# Designing a minibinder against a bacterial histone acetyltransferase

A tyrosine sits in the middle of this site, where a short glycine-rich loop enters a helix, with leucines and a second tyrosine nearby. The target is a histone acetyltransferase from Gammaproteobacteria, possibly just one domain of it, and the binder is a 76-residue helical protein. All structures and outcomes here are predictions from a structural model, unverified by experiment.

Target sequence: MKIDLILSPSDKEISDIYNGLSAFNEPYFPDLDETSLGYFYRNEDGGVLGGAVGKLIFTAFHLNYFWLPESLRGLGYGTHVLKLMEQEAIKRGAINMFLDTYTFQAPEFYESAGYQEVGRFTDYPKAGIDKIFYQKHL

Starting binder: SKKFKTPAEAYDYIVKVQKKTPGIVPESIMESNMEFLIDQFVEQGIKIDKEEMRKKLKEVIKELMKEVKEEKKANQ

In silico complex, binder last:
């Protein structure tokens, strides 16, 4: 039996660990139910100007990415998309919304939208920046 | 979110918002945002005639988009 340090592990080495964890978790999440959702603002050519992407897992909706160009911020576009995503999540059985954001992004936007900080990593990924975890009960 | 008291204040705010994005987003997206903002003000309790305000604000959008097209022509 040998324990070695591997820098930049292979995809297979990583997936072997993930598969072990996945197998352990499986009895706790029988019939795993996941749905990816997205709302997008598009230009005339169909290109994405901005929007939101998230995943519903059982009754938990996680907002993975939310972004608008600076020219659209503070004008209602963000709040509209966020509310549309929340409404769709509720329709699909979500009881909670979750997200995380860095302190240099717009945590006040989420707080004004009724999200509450439930935790943070301090000095992450570097000193002077925190990652804040938010939750909103739907 | 700001708390406005009158339909005139709500109108003025939405016009200010509309002036920020001509030529950046399509007209249809400006109209969608307008509808959302009207609904938000109604939900906040402002007594807005939604059809009247929608009509007025759509005219503002049309004038803004016309100005964008005229500025593009003048700059060619």
């Amino acid at each position: 039996m040998k324990i070695d340090l591997i820098l930049s592990p292979s995809d297979k080495e990583i997936s072997d660990i993930y598969n072990g964890l996945s197998a352990f978790n499986e009895p706790y999440f029988p019939d795993l139910d996941e749905t990816s959702l997205g709302y997008f603002y598009r230009n005339e050519d169909g290109g994405v100007l901005g929007g939101a992407v998230g995943k519903l897992i059982f009754t938990a909706f996680h907002l993975n990415y939310f972004w608008l160009p600076e020219s659209l911020r503070g004008l209602g576009y963000g709040t509209h998309v966020l509310k549309l995503m929340e409404q769709e999540a509720i329709k699909r059985g979500a009881i909670n919304m979750f997200l995380d954001t860095y302190t240099f992004q717009a945590p006040e936007f989420y707080e004004s939208a009724g999200y509450q900080e439930v935790g943070r990593f301090t000095d992450y990924p570097k000193a002077g920046i925190d990652k804040i975890f938010y939750q909103k009960h739907l | 979110s700001k708390k406005f008291k009158t339909p005139a204040e709500a109108y003025d705010y939405i016009v200010k918002v509309q002036k920020k994005t001509p030529g950046i987003v399509p007209e249809s997206i400006m109209e969608s945002n307008m509808e959302f903002l009207i609904d938000q003000f109604v939900e906040q309790g402002i007594k807005i005639d939604k059809e009247e305000m929608r009509k007025k604000l759509k005219e503002v959008i049309k004038e803004l988009m016309k100005e964008v097209k005229e500025e593009k022509k003048a700059n060619q």

In the starting model, binder V17, K20 and T21 in helix 1 rest against target L75 and Y77. The binder's loop, with V25 and P26, meets target L49, L72, N43 and E44. Binder helix 2 runs from target Y41 past Y77 to K83. Each round mutates the running best, initially this design.

## Round 1: I29->D/M65->I

Problem: Is it correct to say that I29->D/M65->I outperforms the running best in predicted binding?

Solution: No, it underperforms badly and is dropped. Binder I29, in helix 2, lies against target Y41 and Y77, while M65 in helix 3 makes no lasting contact. The variant cannot be placed reliably on the target. Aspartate probably suits those aromatic rings poorly, since burying its charge is costly, though M65->I may contribute.

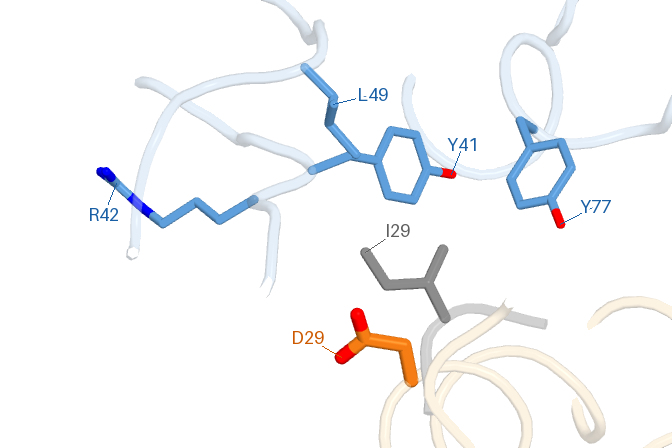
I29->D overlaid on the earlier pose near target Y41 and Y77, with the old side chain gray, the new one orange and target residues blue. Only one of the repeated predictions is pictured each time, with dashes for its possible hydrogen bonds; only those that persist from model to model count as bonds in the text.

## Round 2: P26->S/I29->E

Problem: Is P26->S/I29->E predicted to be the better binder?

Solution: No, it is predicted to be far worse, so the start stays. Binder P26 sits against target N43 and E44, and its ring restrains the binder's loop. Serine is more flexible, and glutamate again brings a charge to the two target tyrosines. Either could explain why no dependable binding pose emerges.

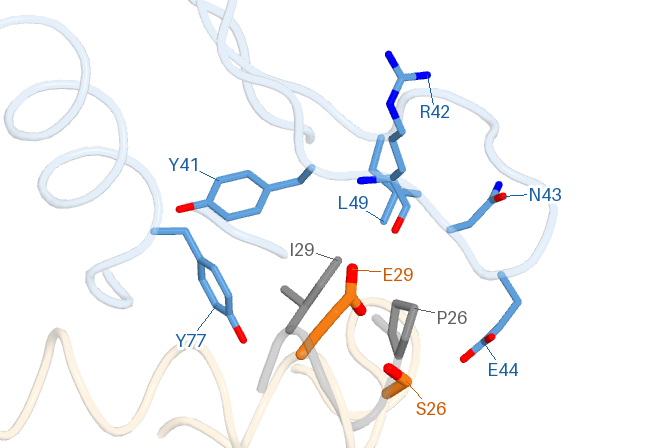
P26->S/I29->E overlaid on the earlier pose near target Y41, N43, E44 and Y77.

## Round 3: F36->Y/Q40->N

Problem: Does F36->Y/Q40->N weaken or strengthen predicted binding?

Solution: It weakens it and is set aside. In binder helix 2, F36 lies across target T79, H80 and K83, and Q40 hydrogen-bonds to K83. Tyrosine adds a hydroxyl to accommodate, while the shorter asparagine may fall short of the lysine. The variant's placement is uncertain, so these remain inferences.

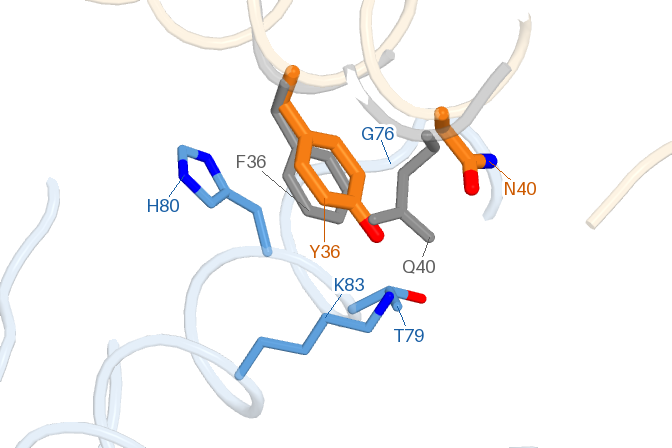
F36->Y/Q40->N beside target T79, H80 and K83.

## Round 4: V25->P/L37->I

Problem: Is it correct to say that V25->P/L37->I beats the running best in the model?

Solution: No, it falls far behind and is discarded. Binder V25 nestles against target L49 and L72, a natural nonpolar match, whereas L37 in helix 2 only grazes target L75 and G76. The model finds no convincing complex. A second proline beside binder P26 could reshape the loop, and isoleucine is somewhat less comfortable in a helix than leucine.

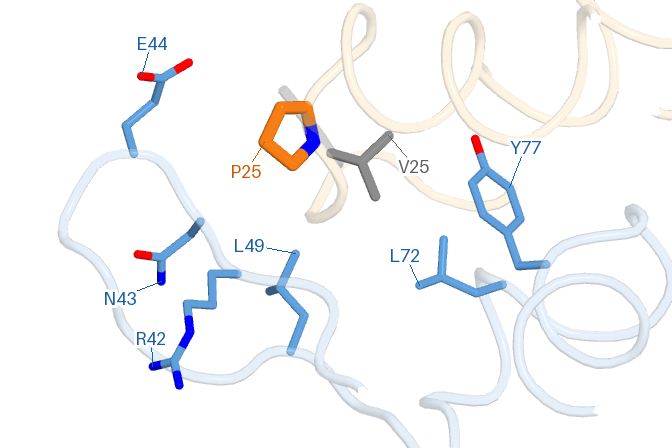
V25->P overlaid on the earlier pose near target L49 and L72.

## Round 5: K20->W/P26->N

Problem: Is K20->W/P26->N expected to be the better binder?

Solution: No, it is expected to be much worse, and neither mutation is kept. Binder K20 leans on target L75, presumably through its hydrocarbon stem. Tryptophan is far bulkier, and asparagine removes the proline ring that meets target N43 and E44. With no reliable pose, the two effects cannot be separated.

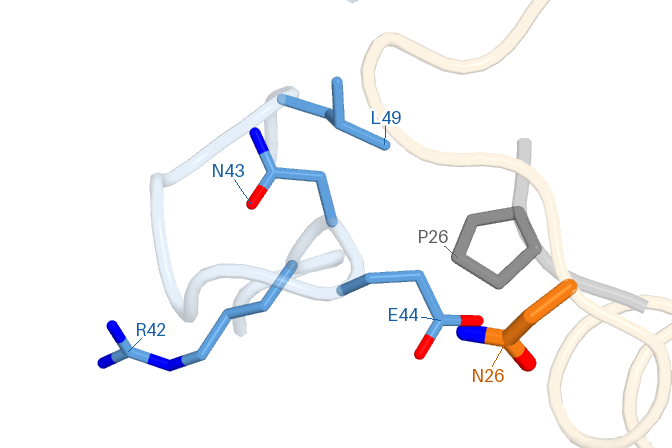
P26->N overlaid on the earlier pose near target N43 and E44.

## Round 6: K20->L/L37->V

Problem: Does K20->L/L37->V weaken or strengthen modelled binding?

Solution: It weakens it sharply, leaving the start in place. Leucine at binder position 20 looks a reasonable partner for target L75, yet the variant has no trustworthy pose. The original contacts do not explain this. Lysine may suit a partly exposed spot better, or valine at binder position 37 may destabilize helix 2.

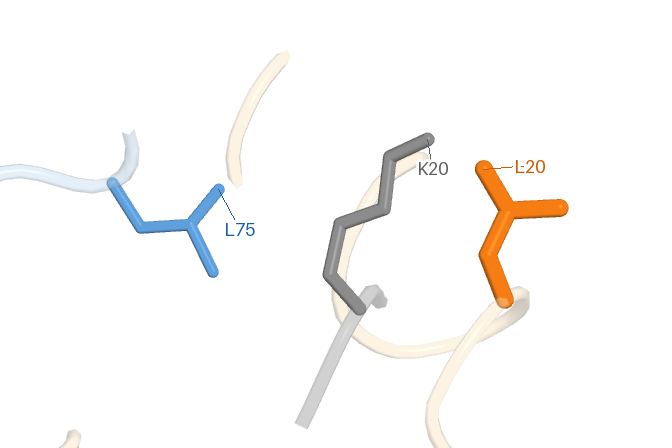
K20->L overlaid on the earlier pose near target L75.

## Round 7: N33->M/L37->A

Problem: Is it correct to say that N33->M/L37->A is predicted to outperform the running best?

Solution: No, it does far worse and is dropped. Binder N33, in helix 2, hydrogen-bonds to the backbone of target L75 and Y77 and touches the Y77 side chain. Methionine cannot replace those polar bonds, and alanine removes most of binder L37's bulk. Both losses could contribute to the lack of a clear pose.

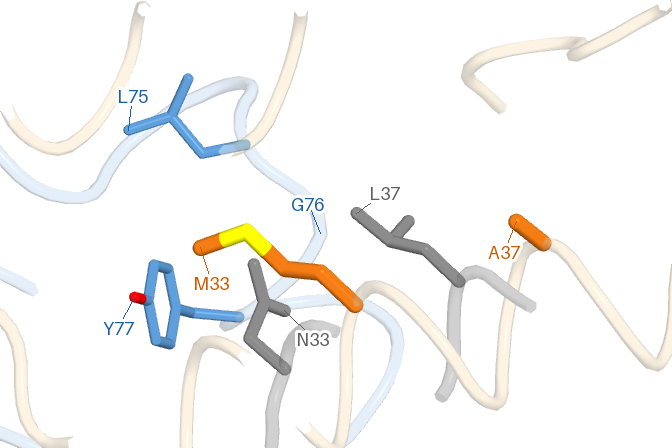
N33->M/L37->A overlaid on the earlier pose near target L75, G76 and Y77.

## Round 8: P26->K/N33->Y

Problem: Is P26->K/N33->Y predicted to be the better binder?

Solution: No, it is predicted to be far poorer and is not adopted. Lysine could in principle pair with target E44, but it costs the binder's loop its proline. Tyrosine is probably too long to bond to the target backbone as binder N33 does. The model gives no firm placement to check either idea.

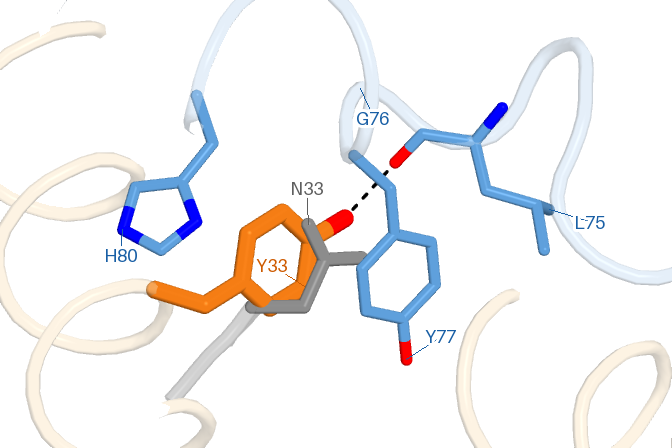
N33->Y beside target L75, G76, Y77 and H80.

## Round 9: I29->A/N33->D

Problem: Does I29->A/N33->D weaken or strengthen expected binding?

Solution: It weakens it greatly, so the start remains the running best. Alanine offers little surface to target Y41 and Y77. Aspartate has the shape of binder N33 but cannot donate a hydrogen bond to a backbone carbonyl. These are plausible costs, although the variant's position on the target is unresolved.

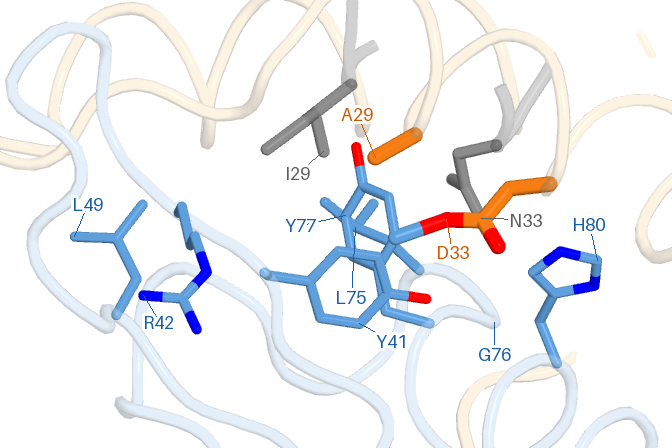
I29->A/N33->D beside target Y41, L75 and Y77.

## Round 10: Q18->L/N33->H

Problem: Is it correct to say that Q18->L/N33->H outperforms the running best in predicted binding?

Solution: Yes, and it becomes the running best. Binder H33 keeps the hydrogen bond to the target L75 backbone, loses the one to Y77 and gains one to target H80. Its ring also fits against target G76, Y77 and H80, while binder I29 loses touch with Y77.

Histidine can both donate and accept hydrogen bonds from a compact ring, which seems to suit this spot. Binder position 18, in helix 1, has no lasting contact before or after, but an indirect contribution remains possible.

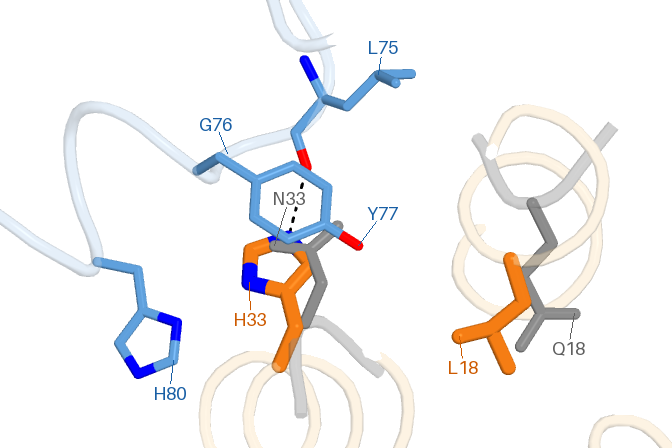
Q18->L/N33->H with target L75, G76, Y77 and H80.

## Round 11: G23->K/S32->A

Problem: Is G23->K/S32->A predicted to be the better binder?

Solution: Yes, it is predicted better, and both mutations carry forward. Binder position 23, at the end of helix 1, stays clear of the target, and position 32 in helix 2 still only brushes target H80. The changes appear nearby: binder P22 now meets target S71 and L72, and binder I24 reaches target N43, while binder V25 leaves L72. Both new residues favor helices more than the old ones, so the gain may come from the binder's own shape.

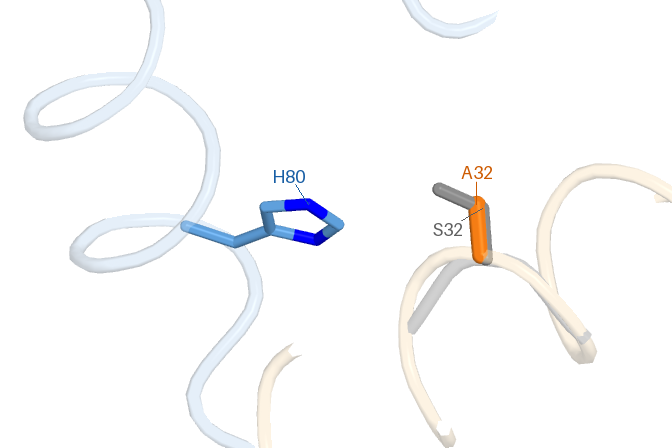
S32->A beside target H80.

## Round 12: P22->A/I29->T

Problem: Does P22->A/I29->T weaken or strengthen modelled binding?

Solution: It strengthens it, giving a new running best. Alanine gives up binder P22's contacts with target S71 and L72. Binder I29, by now against target Y41 and R42, keeps only Y41 as threonine. Binder T21 gains target L72, but binder I24 loses target N43 and L49, and binder P26 loses target R42.

The contacts alone do not explain the improvement. Alanine may let helix 1 settle differently, while threonine preserves isoleucine's branched, uncharged character.

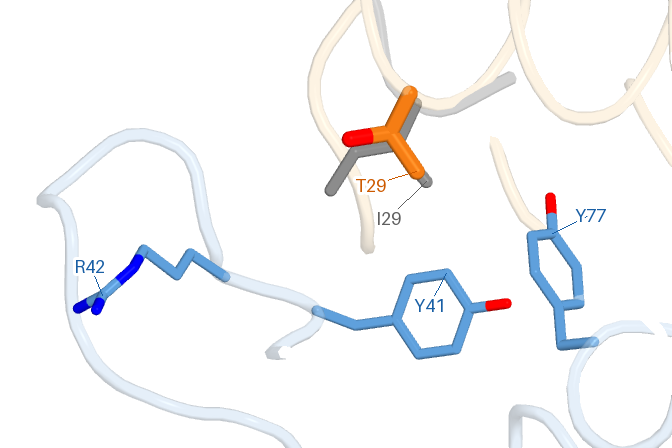
I29->T beside target Y41, R42 and Y77.

## Round 13: V25->F/K72->H

Problem: Is it correct to say that V25->F/K72->H surpasses the running best in the model?

Solution: No, it underperforms and is set aside. Binder V25, back against target L72, becomes a phenylalanine that also reaches target Y41, L49 and Y77. Binder Y13 gains a hydrogen bond to the target G74 backbone and binder V17 reaches Y77, but binder T21 loses L72. In helix 3, binder K72 skims target E44, whereas histidine makes no lasting contact. The larger ring may shift helix 1 unfavorably, or the lysine's charge may be missed.

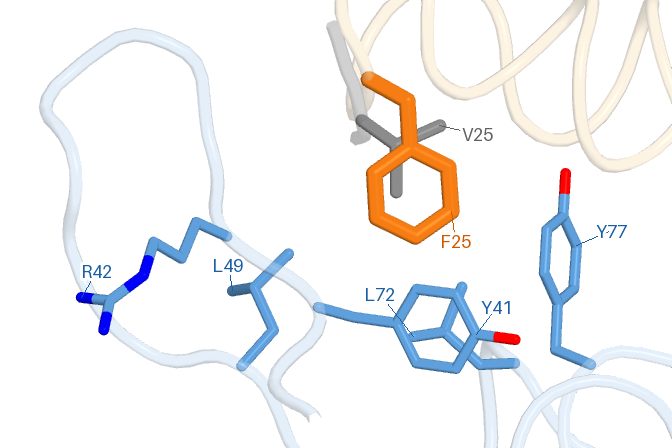
V25->F among target Y41, L49, L72 and Y77.

## Round 14: V25->F/K72->E

Problem: Is V25->F/K72->E expected to be the better binder?

Solution: No, it is expected to be worse, so the running best holds. Binder F25 reaches the same four target residues, and again binder V17 gains target Y77 while binder T21 loses target L72. Binder E72 puts a negative charge close to target E44, probably causing repulsion. Both phenylalanine variants also remove the lysine, so the ring cannot be blamed alone.

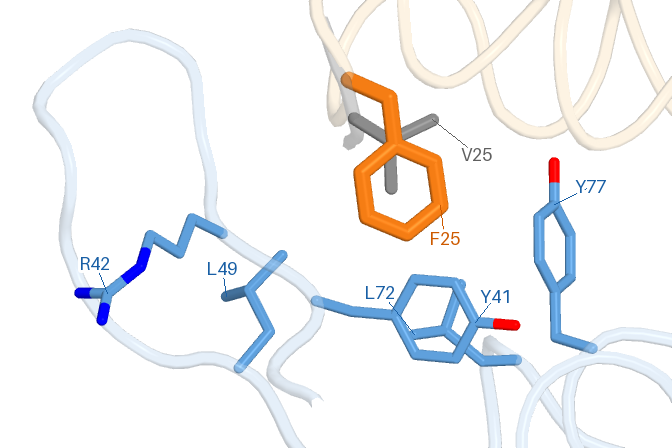
V25->F beside target Y41, L49, L72 and Y77.

## Round 15: T29->N/Q40->Y

Problem: Does T29->N/Q40->Y weaken or strengthen predicted binding?

Solution: It weakens it severely and is discarded. Asparagine lacks the methyl group that binder T29 can offer target Y41. Tyrosine replaces the flexible binder Q40, the hydrogen-bond partner of target K83, with a rigid ring. No credible pose remains, and either change could be responsible.

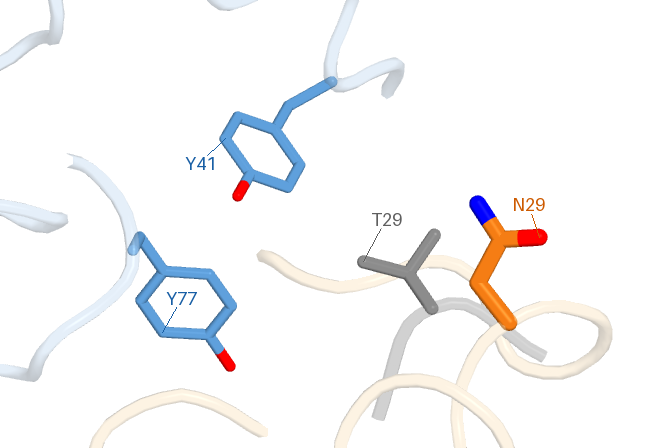
T29->N overlaid on the earlier pose near target Y41 and Y77.

## Round 16: H33->E/F36->Y

Problem: Is it correct to say that H33->E/F36->Y is predicted to outperform the running best?

Solution: No, it underperforms and is not kept. Binder E33 still touches target Y77 and hydrogen-bonds to H80, but its backbone bond moves from L75 to Y77, and the close fit against G76 and H80 disappears. Binder Y36 keeps target T79 and H80 but loses K83. Thinner packing at both positions probably accounts for the decline.

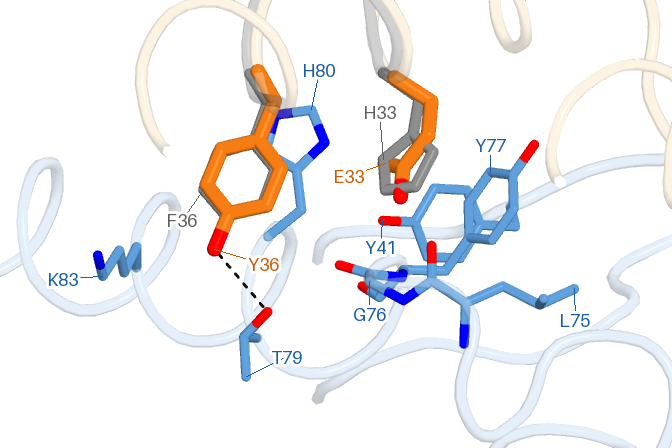
H33->E/F36->Y beside target L75, Y77, H80 and K83.

## What the predictions favor

The best design overall comes from round 12 and carries Q18->L/P22->A/G23->K/I29->T/S32->A/N33->H. It is predicted to bind far better than the start, with a confidently modelled interface.

Final binder: SKKFKTPAEAYDYIVKVLKKTAKIVPESTMEAHMEFLIDQFVEQGIKIDKEEMRKKLKEVIKELMKEVKEEKKANQ

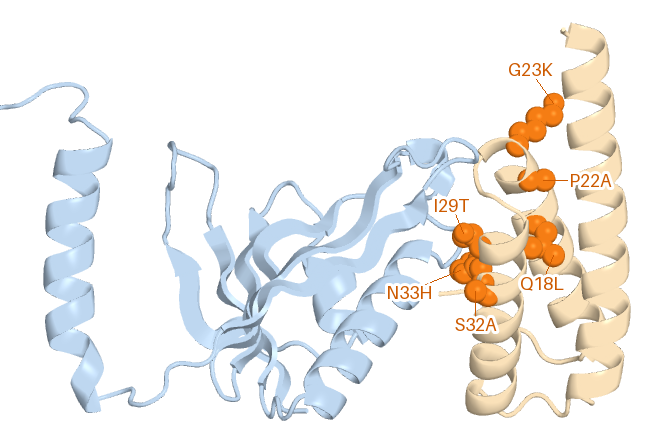
The final complex, with the target pale blue, the binder pale orange and the side chains that differ from the start as orange spheres.

Because the mutations come in pairs, these preferences are inferences. At the center, the predictions favor histidine at binder position 33, hydrogen-bonding to the target L75 backbone and H80 while resting on G76 and Y77. Further along, they favor phenylalanine at binder position 36 against target T79, H80 and K83, and glutamine at 40 to reach K83.

The target's leucines are best served by modest nonpolar surfaces: binder V17 and the stem of K20 on L75, and binder T21, I24 and V25 on L72. Binder T21 also hydrogen-bonds to target Y77. Proline suits binder position 26 beside target N43, and a branched, uncharged residue suits 29 against target Y41. Helix-friendly residues at binder positions 22, 23 and 32 may help indirectly.

The predictions argue against acidic residues at binder positions 29, 33 and 72, bulky rings at 20 and 25, and replacing P26 or the peripheral L37. Extra contacts alone do not ensure better predicted binding.